Edits to a nanobody modelled against a ketosteroid isomerase-like protein

The starting design was a nanobody (VHH) modelled against a mostly helical face of a ketosteroid isomerase-like protein from Actinomycetota. All structures were predicted, and every effect on binding is a computational judgment of the modelled interface, not a measurement. Residues are numbered sequentially along each chain, without an antibody numbering scheme.

Target sequence: MSATAPSLTDEQIFKATRDCIAAWNSLDVEATLATYTDDVVYNDPKTRGRIVGKDDLRRYLTKFFKVWDMQFTVVEEHRLAGQDAQLCMWDCRITHRAGGETITVSGMDICGVRGNQLCRDEAFMDTLPLEPLIAAQR

Starting design: QVQLVESGGGLVQPRGSLRLSCAASGFPTEISIMSWYRQAPGKEREMVSTILSDGSSANYSDSVKGRFTISRDNAKNTVYLHMNSLKPEDTAVYYCNAIDLYSNPWGQGTQVTVSS

Predicted complex (target, then binder):
Amino acid sequence: MSATAPSLTDEQIFKATRDCIAAWNSLDVEATLATYTDDVVYNDPKTRGRIVGKDDLRRYLTKFFKVWDMQFTVVEEHRLAGQDAQLCMWDCRITHRAGGETITVSGMDICGVRGNQLCRDEAFMDTLPLEPLIAAQR
Amino acid sequence: QVQLVESGGGLVQPRGSLRLSCAASGFPTEISIMSWYRQAPGKEREMVSTILSDGSSANYSDSVKGRFTISRDNAKNTVYLHMNSLKPEDTAVYYCNAIDLYSNPWGQGTQVTVSS
């Protein structure tokens, strides 16, 4: 039987993640960075690897927010047992900023929390639906 | 209707102090992030400080670190900026920003002028 109590409550973990999601929805780079620790490890299918720390993440988000208009909606939140982490499932309305249709994609993040910020943010999603939006820019 | 109302600006002597307030109302969900930005004449708007939903301080610009303190009262949906050791370089319009899942409005701004 696991007896290790986590250092954060479920509410603290969910609130830290929701702050981050709200910041992403604002498309404001500095607001988004404020929801991460200085040593954050971030990745999504577009990063092709991991980004460590706010300096590299700032560069990535600056480029990413210029390309994509995104609005995330939380669908499910599941605390990972024995960890200060969750699995957050979401839907995202997404449009390429150069123009085109808005589509909805689904995905999830594993979010690790330290204090009130995300120290780990690992996104999983199917990127195939984005290919027509990207191709239309040619 | 979503609103942000700043107050507390004014004219102050160098090394003086001011407290800015920004009251938020009409947000459809719990406010996640509240921030202060400023814009000096001829300059771009820059972040001053940001505070997360649990009331902790998340970030300060280097130019204000150690002199300014952000705080929030979640019961009143109000964010404060306590400005100490003010310098002429702090002269700007200070804007409140608040972010929930759906909204990212800005206040109208409050003028802070530090005499030289």

In CDR1, binder E30 formed a salt bridge with target K15, S32 hydrogen-bonded to target D19, and I33 rested against target A23. In CDR2, T50 touched target A34, L52 lay against target T35 and N116, and S53 and D54 hydrogen-bonded to target D19 and N116, respectively. CDR3 covered target A22 and S26 with I99, L101 and N104, while framework Y37 hydrogen-bonded to target D28. Each trial edited the reference, meaning the best design so far, and was compared with it. All edits were to the binder.

Trial 1 combined I33T in CDR1 with D54E in CDR2, and predicted binding was far weaker. The variant could not be placed reliably on the target, so its contacts were unknown. Threonine offers less nonpolar surface than the isoleucine that had met target A23, and glutamate extends the carboxylate beyond the position from which D54 had bonded to target N116. Either change could have been responsible, and neither was kept.

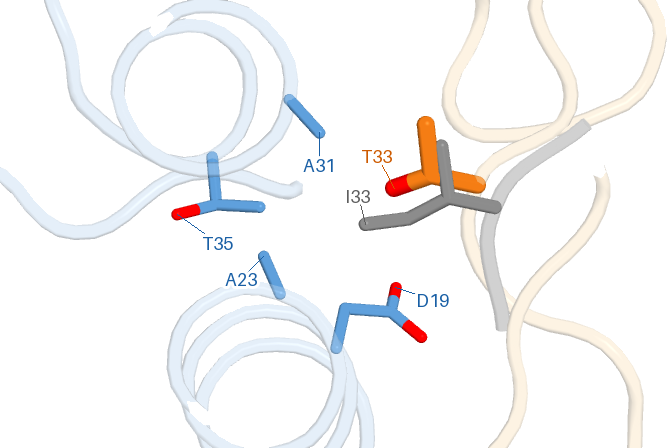
The I33T edit near target D19, A23, A31 and T35, with the old side chain in gray, the new one in orange and target residues in blue. The close-ups each come from a single predicted structure, whose polar contacts are dashed; a bond that most other predictions lack is treated as absent in the text.

Trial 2 paired E30Q in CDR1 with N59R in CDR2 and scored far below the reference, again without a dependable binding pose. Glutamine lacks the charge behind binder E30's salt bridge to target K15. Arginine put a long, positive side chain where N59 had made no consistent contact. Losing the salt bridge was a plausible cause, but the two edits were not separated.

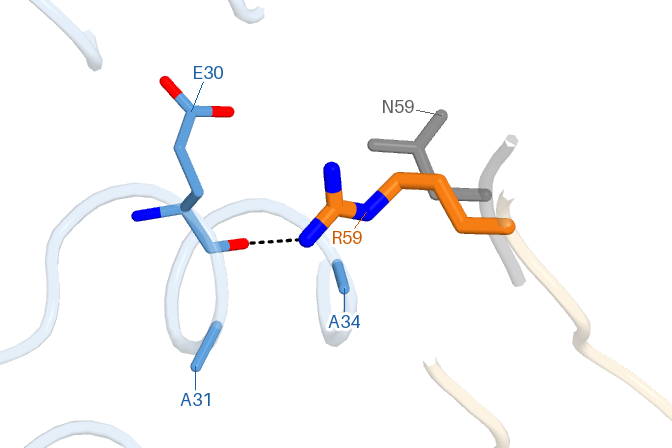
The N59R edit near target E30, A31 and A34.

In trial 3, S56T in CDR2 and N104I in CDR3 were predicted to impair binding. T56 hydrogen-bonded to target N116, which the serine had only grazed, and binder L101 gained contact with target I21. I104 still lay against target S26, but its hydrocarbon side chain could not replace the asparagine's hydrogen bond to that residue's backbone. This loss may have outweighed the gains, and the pair was discarded.

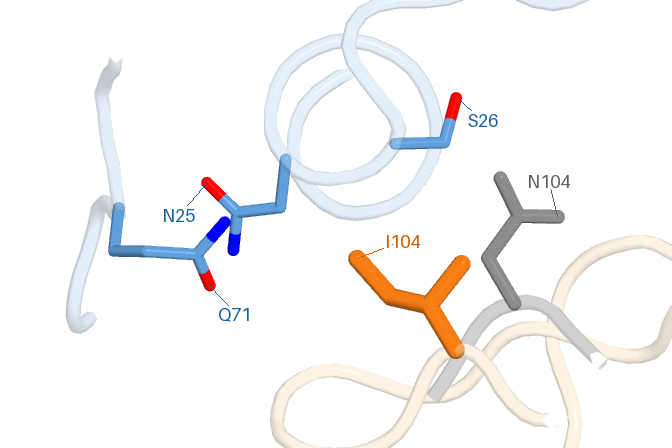
The N104I edit near target N25, S26 and Q71.

Trial 4 made the single CDR3 edit L101V, and the variant was predicted to bind more weakly. Leucine had sat against target A22, whereas valine only brushed A22 and R18. Both side chains are hydrophobic, so the likely difference was reach: valine is a carbon shorter and branches close to the backbone. Leucine stayed.

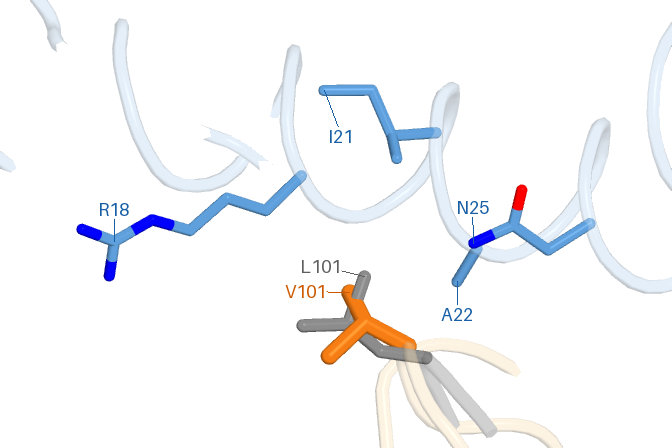
The L101V edit near target R18, I21, A22 and N25.

With S32K in CDR1, trial 5 scored far below the reference. The serine had fitted closely against target D19 and hydrogen-bonded to it, but the lysine variant had no trustworthy pose. Although lysine might seem a natural partner for aspartate, its long side chain probably could not reproduce such a close-range contact, and it would also have brought a positive charge near target R18. The edit was dropped.

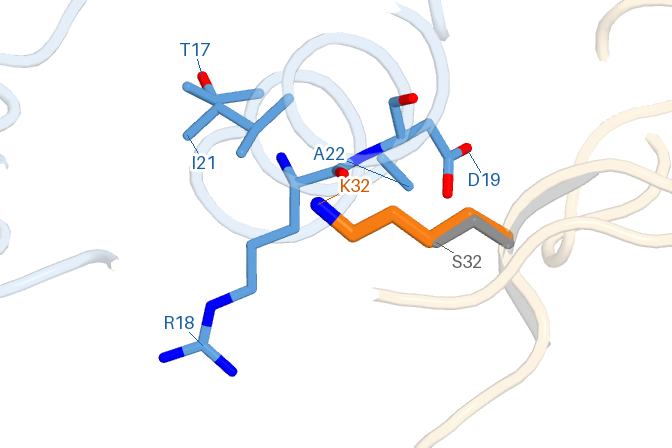
The S32K edit, with the variant laid onto the earlier design's pose, near target T17, R18, D19, I21 and A22.

Trial 6 introduced D100T in CDR3, and the modelled interface improved. Both side chains made only marginal contact with target A22, so direct contacts did not explain the result. Elsewhere, binder I33 gained contact with target A31 and L101 with target I21, while binder T50 drew away from target A34 and S53 lost its backbone hydrogen bond to target D19. Replacing the charged residue may have let the loops settle differently on the nonpolar surface. This variant became the reference.

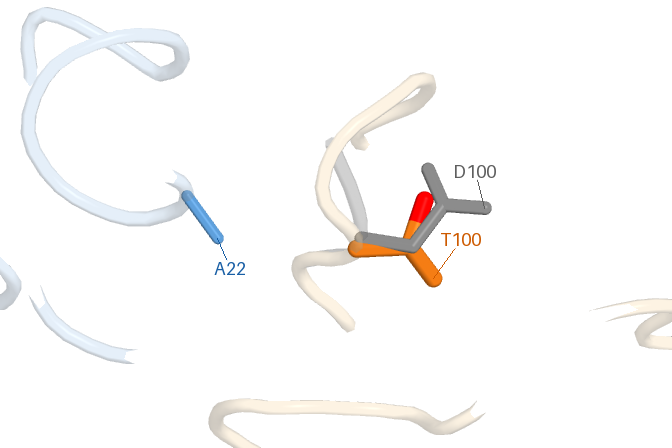
The D100T edit near target A22.

Trial 7 joined S32T in CDR1 to S57N in CDR2, and predicted binding was much weaker. Both positions kept their contacts, T32 with target D19 and N57 with target N116 and Q117. The losses lay nearby: binder I33 left target A23, L52 left target T35, and S53 no longer hydrogen-bonded to target D19. Threonine's extra methyl group may have nudged the neighbouring residues off the surface, though this trial could not apportion the effect. The reference was unchanged.

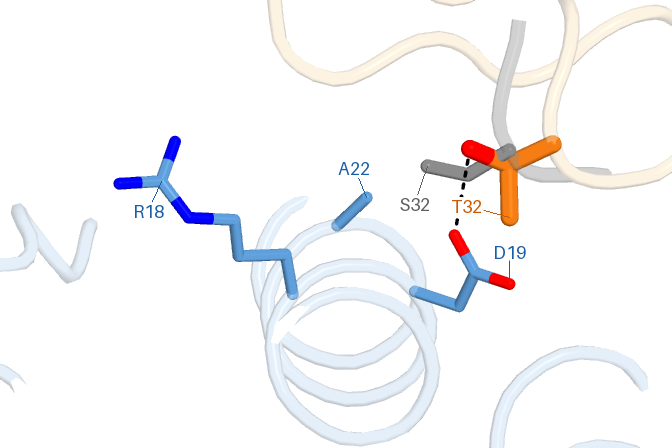
The S32T edit near target R18, D19 and A22.

Trial 8 combined D54S with S57N, both in CDR2, and was predicted to bind more tightly. S54 preserved the hydrogen bond to target N116 with less side-chain contact than aspartate, and N57 met target N116 and Q117 as the serine had. No new contact accounted for the gain. One possibility is that a neutral side chain bonds to asparagine without the cost of partly burying a charge. Both edits were carried forward, and the tolerance of N57 here pointed to S32T as the likelier problem in trial 7.

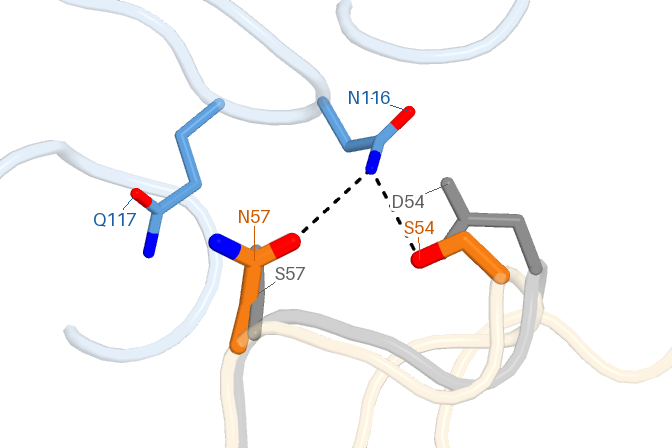
The S57N and D54S edits near target N116 and Q117.

In trial 9, T50I and S56T in CDR2 scored above the reference. T50 had only skimmed target A34, whereas I50 settled against target E30 and A31. A larger hydrophobic side chain suits the exposed methyl group of an alanine and the aliphatic stem of a glutamate. Position 56 hydrogen-bonded to target N116 both before and after, making I50 the likelier source of the gain, although it was not tested alone. Both edits entered the reference.

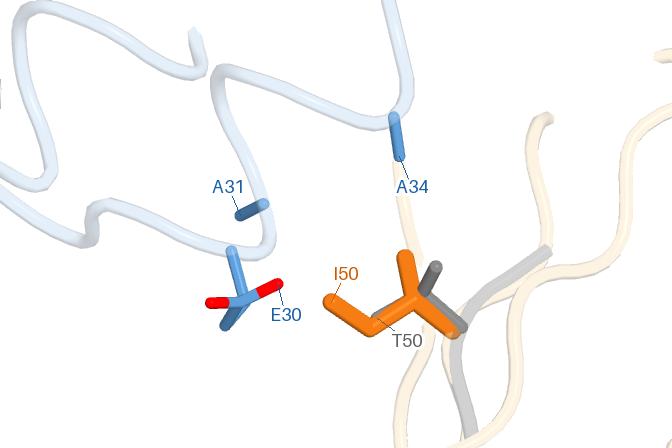
The T50I edit near target E30, A31 and A34.

Trial 10 made S32G in CDR1 and L52T in CDR2, and the modelled interface deteriorated. Glycine gave up the hydrogen bond to target D19, and T52 barely reached the surface where leucine had covered target A34 and T35. Binder I33 shifted from target A31 toward D19, and S53 exchanged a hydrogen bond to target K15 for a backbone bond to D19. Binder N57 also lost its bond to target N116. The smaller residues apparently left the interface underfilled, and neither was retained.

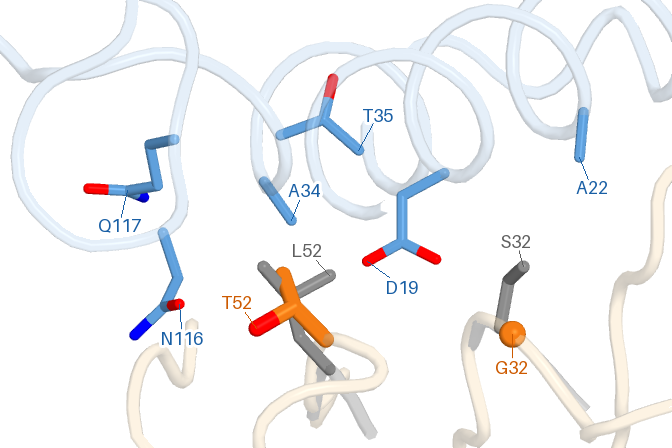
The L52T and S32G edits near target D19, A22, A34, T35, N116 and Q117.

For trial 11, with E30W in CDR1 and T100I in CDR3, predicted binding was weaker. Tryptophan lay against target K15 and hydrogen-bonded to target D19, but the salt bridge was gone. I100 remained as peripheral to target A22 as threonine had been. Binder Y102 gained contact with target T73 and a hydrogen bond to the backbone of target V74, while binder I33 lost target A23. The new contacts seemingly did not compensate for the lost ones, and the reference stood.

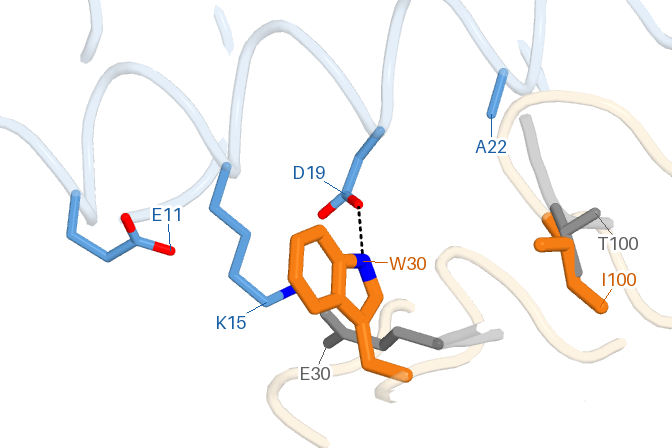
The E30W and T100I edits near target E11, K15, D19 and A22.

Trial 12 paired S32F in CDR1 with N104K in CDR3 and scored below the reference. The phenyl ring lay against target R18 and A22 in place of serine's hydrogen bond to D19. K104 traded contact with target S26 for a salt bridge to target D28. Meanwhile, binder E30 and S53 both lost their bonds to target K15, and I33 left target A31, although S53 gained a backbone bond to target D19. Disturbance around CDR1 may have masked any benefit from the lysine. Both edits were set aside.

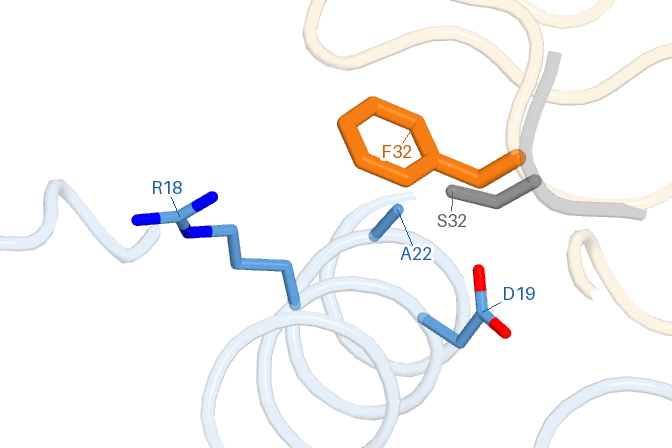
The S32F edit near target R18, D19 and A22.

Trial 13 tested I99V in CDR3, and predicted binding was essentially unchanged. Valine met target A22 and S26 just as isoleucine had, suggesting that the extra carbon contributed little at this position. The reference kept I99.

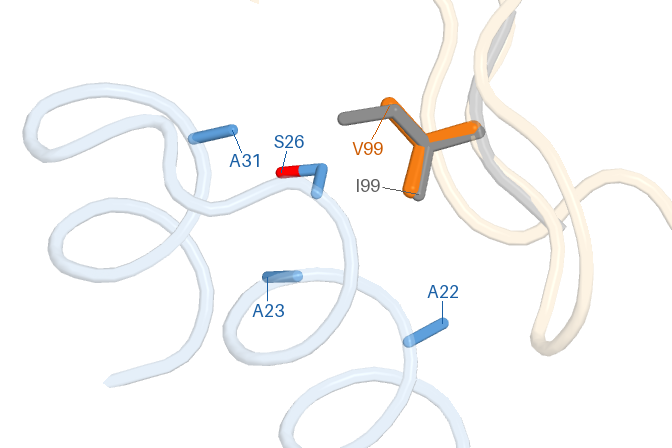
The I99V edit near target A22, A23, S26 and A31.

In trial 14, the CDR2 edit L52F was predicted to impair binding severely. Phenylalanine retained leucine's contacts with target A34 and T35 and extended to target Q117, but binder I33 lost both target A23 and A31. The rigid ring may have propped that part of CDR1 away from the target. Together with trial 10, this suggested a site suited to a medium-sized aliphatic side chain, and L52 remained.

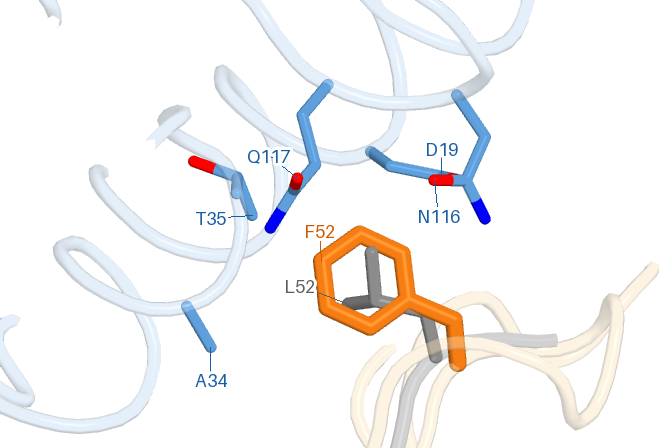
The L52F edit near target D19, A34, T35, N116 and Q117.

Trial 15 combined N59Y in CDR2 with L101V in CDR3, and the variant was predicted to bind more weakly. Tyrosine kept the asparagine's contact with target A34 and added a hydrogen bond to target R58. V101 held on to target A22 and the backbone hydrogen bond to target N25, but missed target R18 and I21, which leucine had reached. Binder I33 lost target A31, and S53 swapped its bond to target K15 for a backbone bond to D19. The result agreed with L101V alone in trial 4 and left the value of Y59 unresolved. Neither edit was adopted.

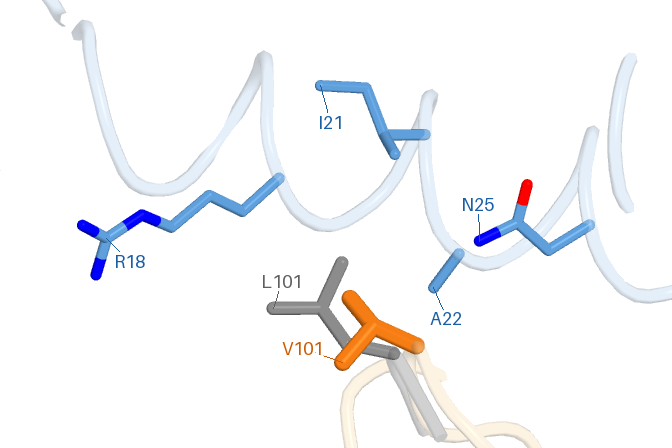
The L101V edit near target R18, I21, A22 and N25.

Trial 16 made T56G and N57T in CDR2 and scored about level with the reference. Glycine lost the hydrogen bond from position 56 to target N116, while T57 preserved the bond to N116 and the contact with target Q117. The bond from position 56 therefore appeared dispensable in this setting. The reference was retained.

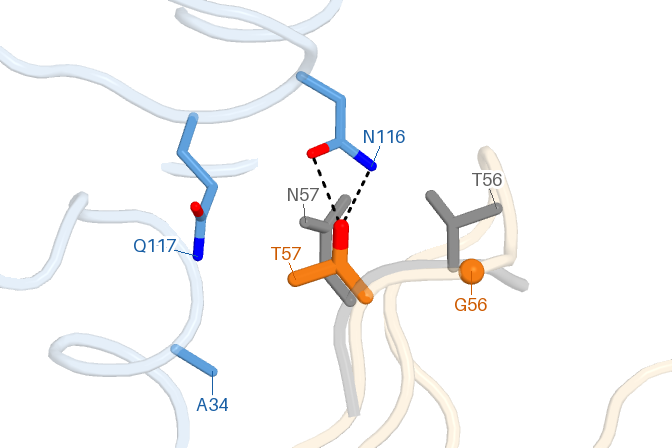
The N57T and T56G edits near target A34, N116 and Q117.

The best design overall was the one from trial 9, carrying T50I, D54S, S56T, S57N and D100T. It scored far above the starting design, and its interface was predicted with confidence.

Final design: QVQLVESGGGLVQPRGSLRLSCAASGFPTEISIMSWYRQAPGKEREMVSIILSSGTNANYSDSVKGRFTISRDNAKNTVYLHMNSLKPEDTAVYYCNAITLYSNPWGQGTQVTVSS

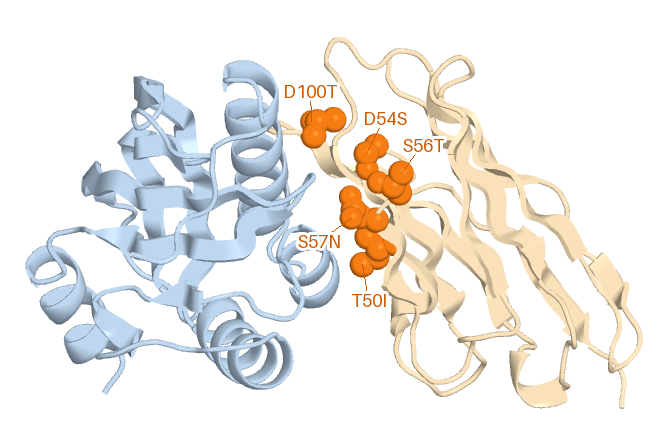
The whole final complex, with the target in pale blue, the binder in pale orange and the side chains that differ from the start as orange spheres.

Overall, the predictions favored well-fitted aliphatic side chains over this target's alanine-rich helical face. Binder I33 covered target A23 and A31, I50 met target E30 and A31, L52 covered target A34 and T35, and L101 spanned target R18, I21 and A22. Isoleucine or valine served equally at binder position 99. At the charged edge, the predictions favored binder E30 opposite target K15 and a small serine at position 32 against target D19, though most evidence there came from paired edits. Small, neutral polar residues at binder positions 54 and 57 suited target N116 and Q117, position 56 appeared permissive, and threonine was preferred to aspartate at 100. Binder Y37, never edited, kept its hydrogen bond to target D28.

The changes to avoid, by these predictions, were replacing S32, removing the charge at binder position 30, shortening L101 and making position 52 much smaller or aromatic. Added contacts did not by themselves improve predicted binding, and the variants that gained them while drawing binder I33 away from the target's alanines generally scored below the reference.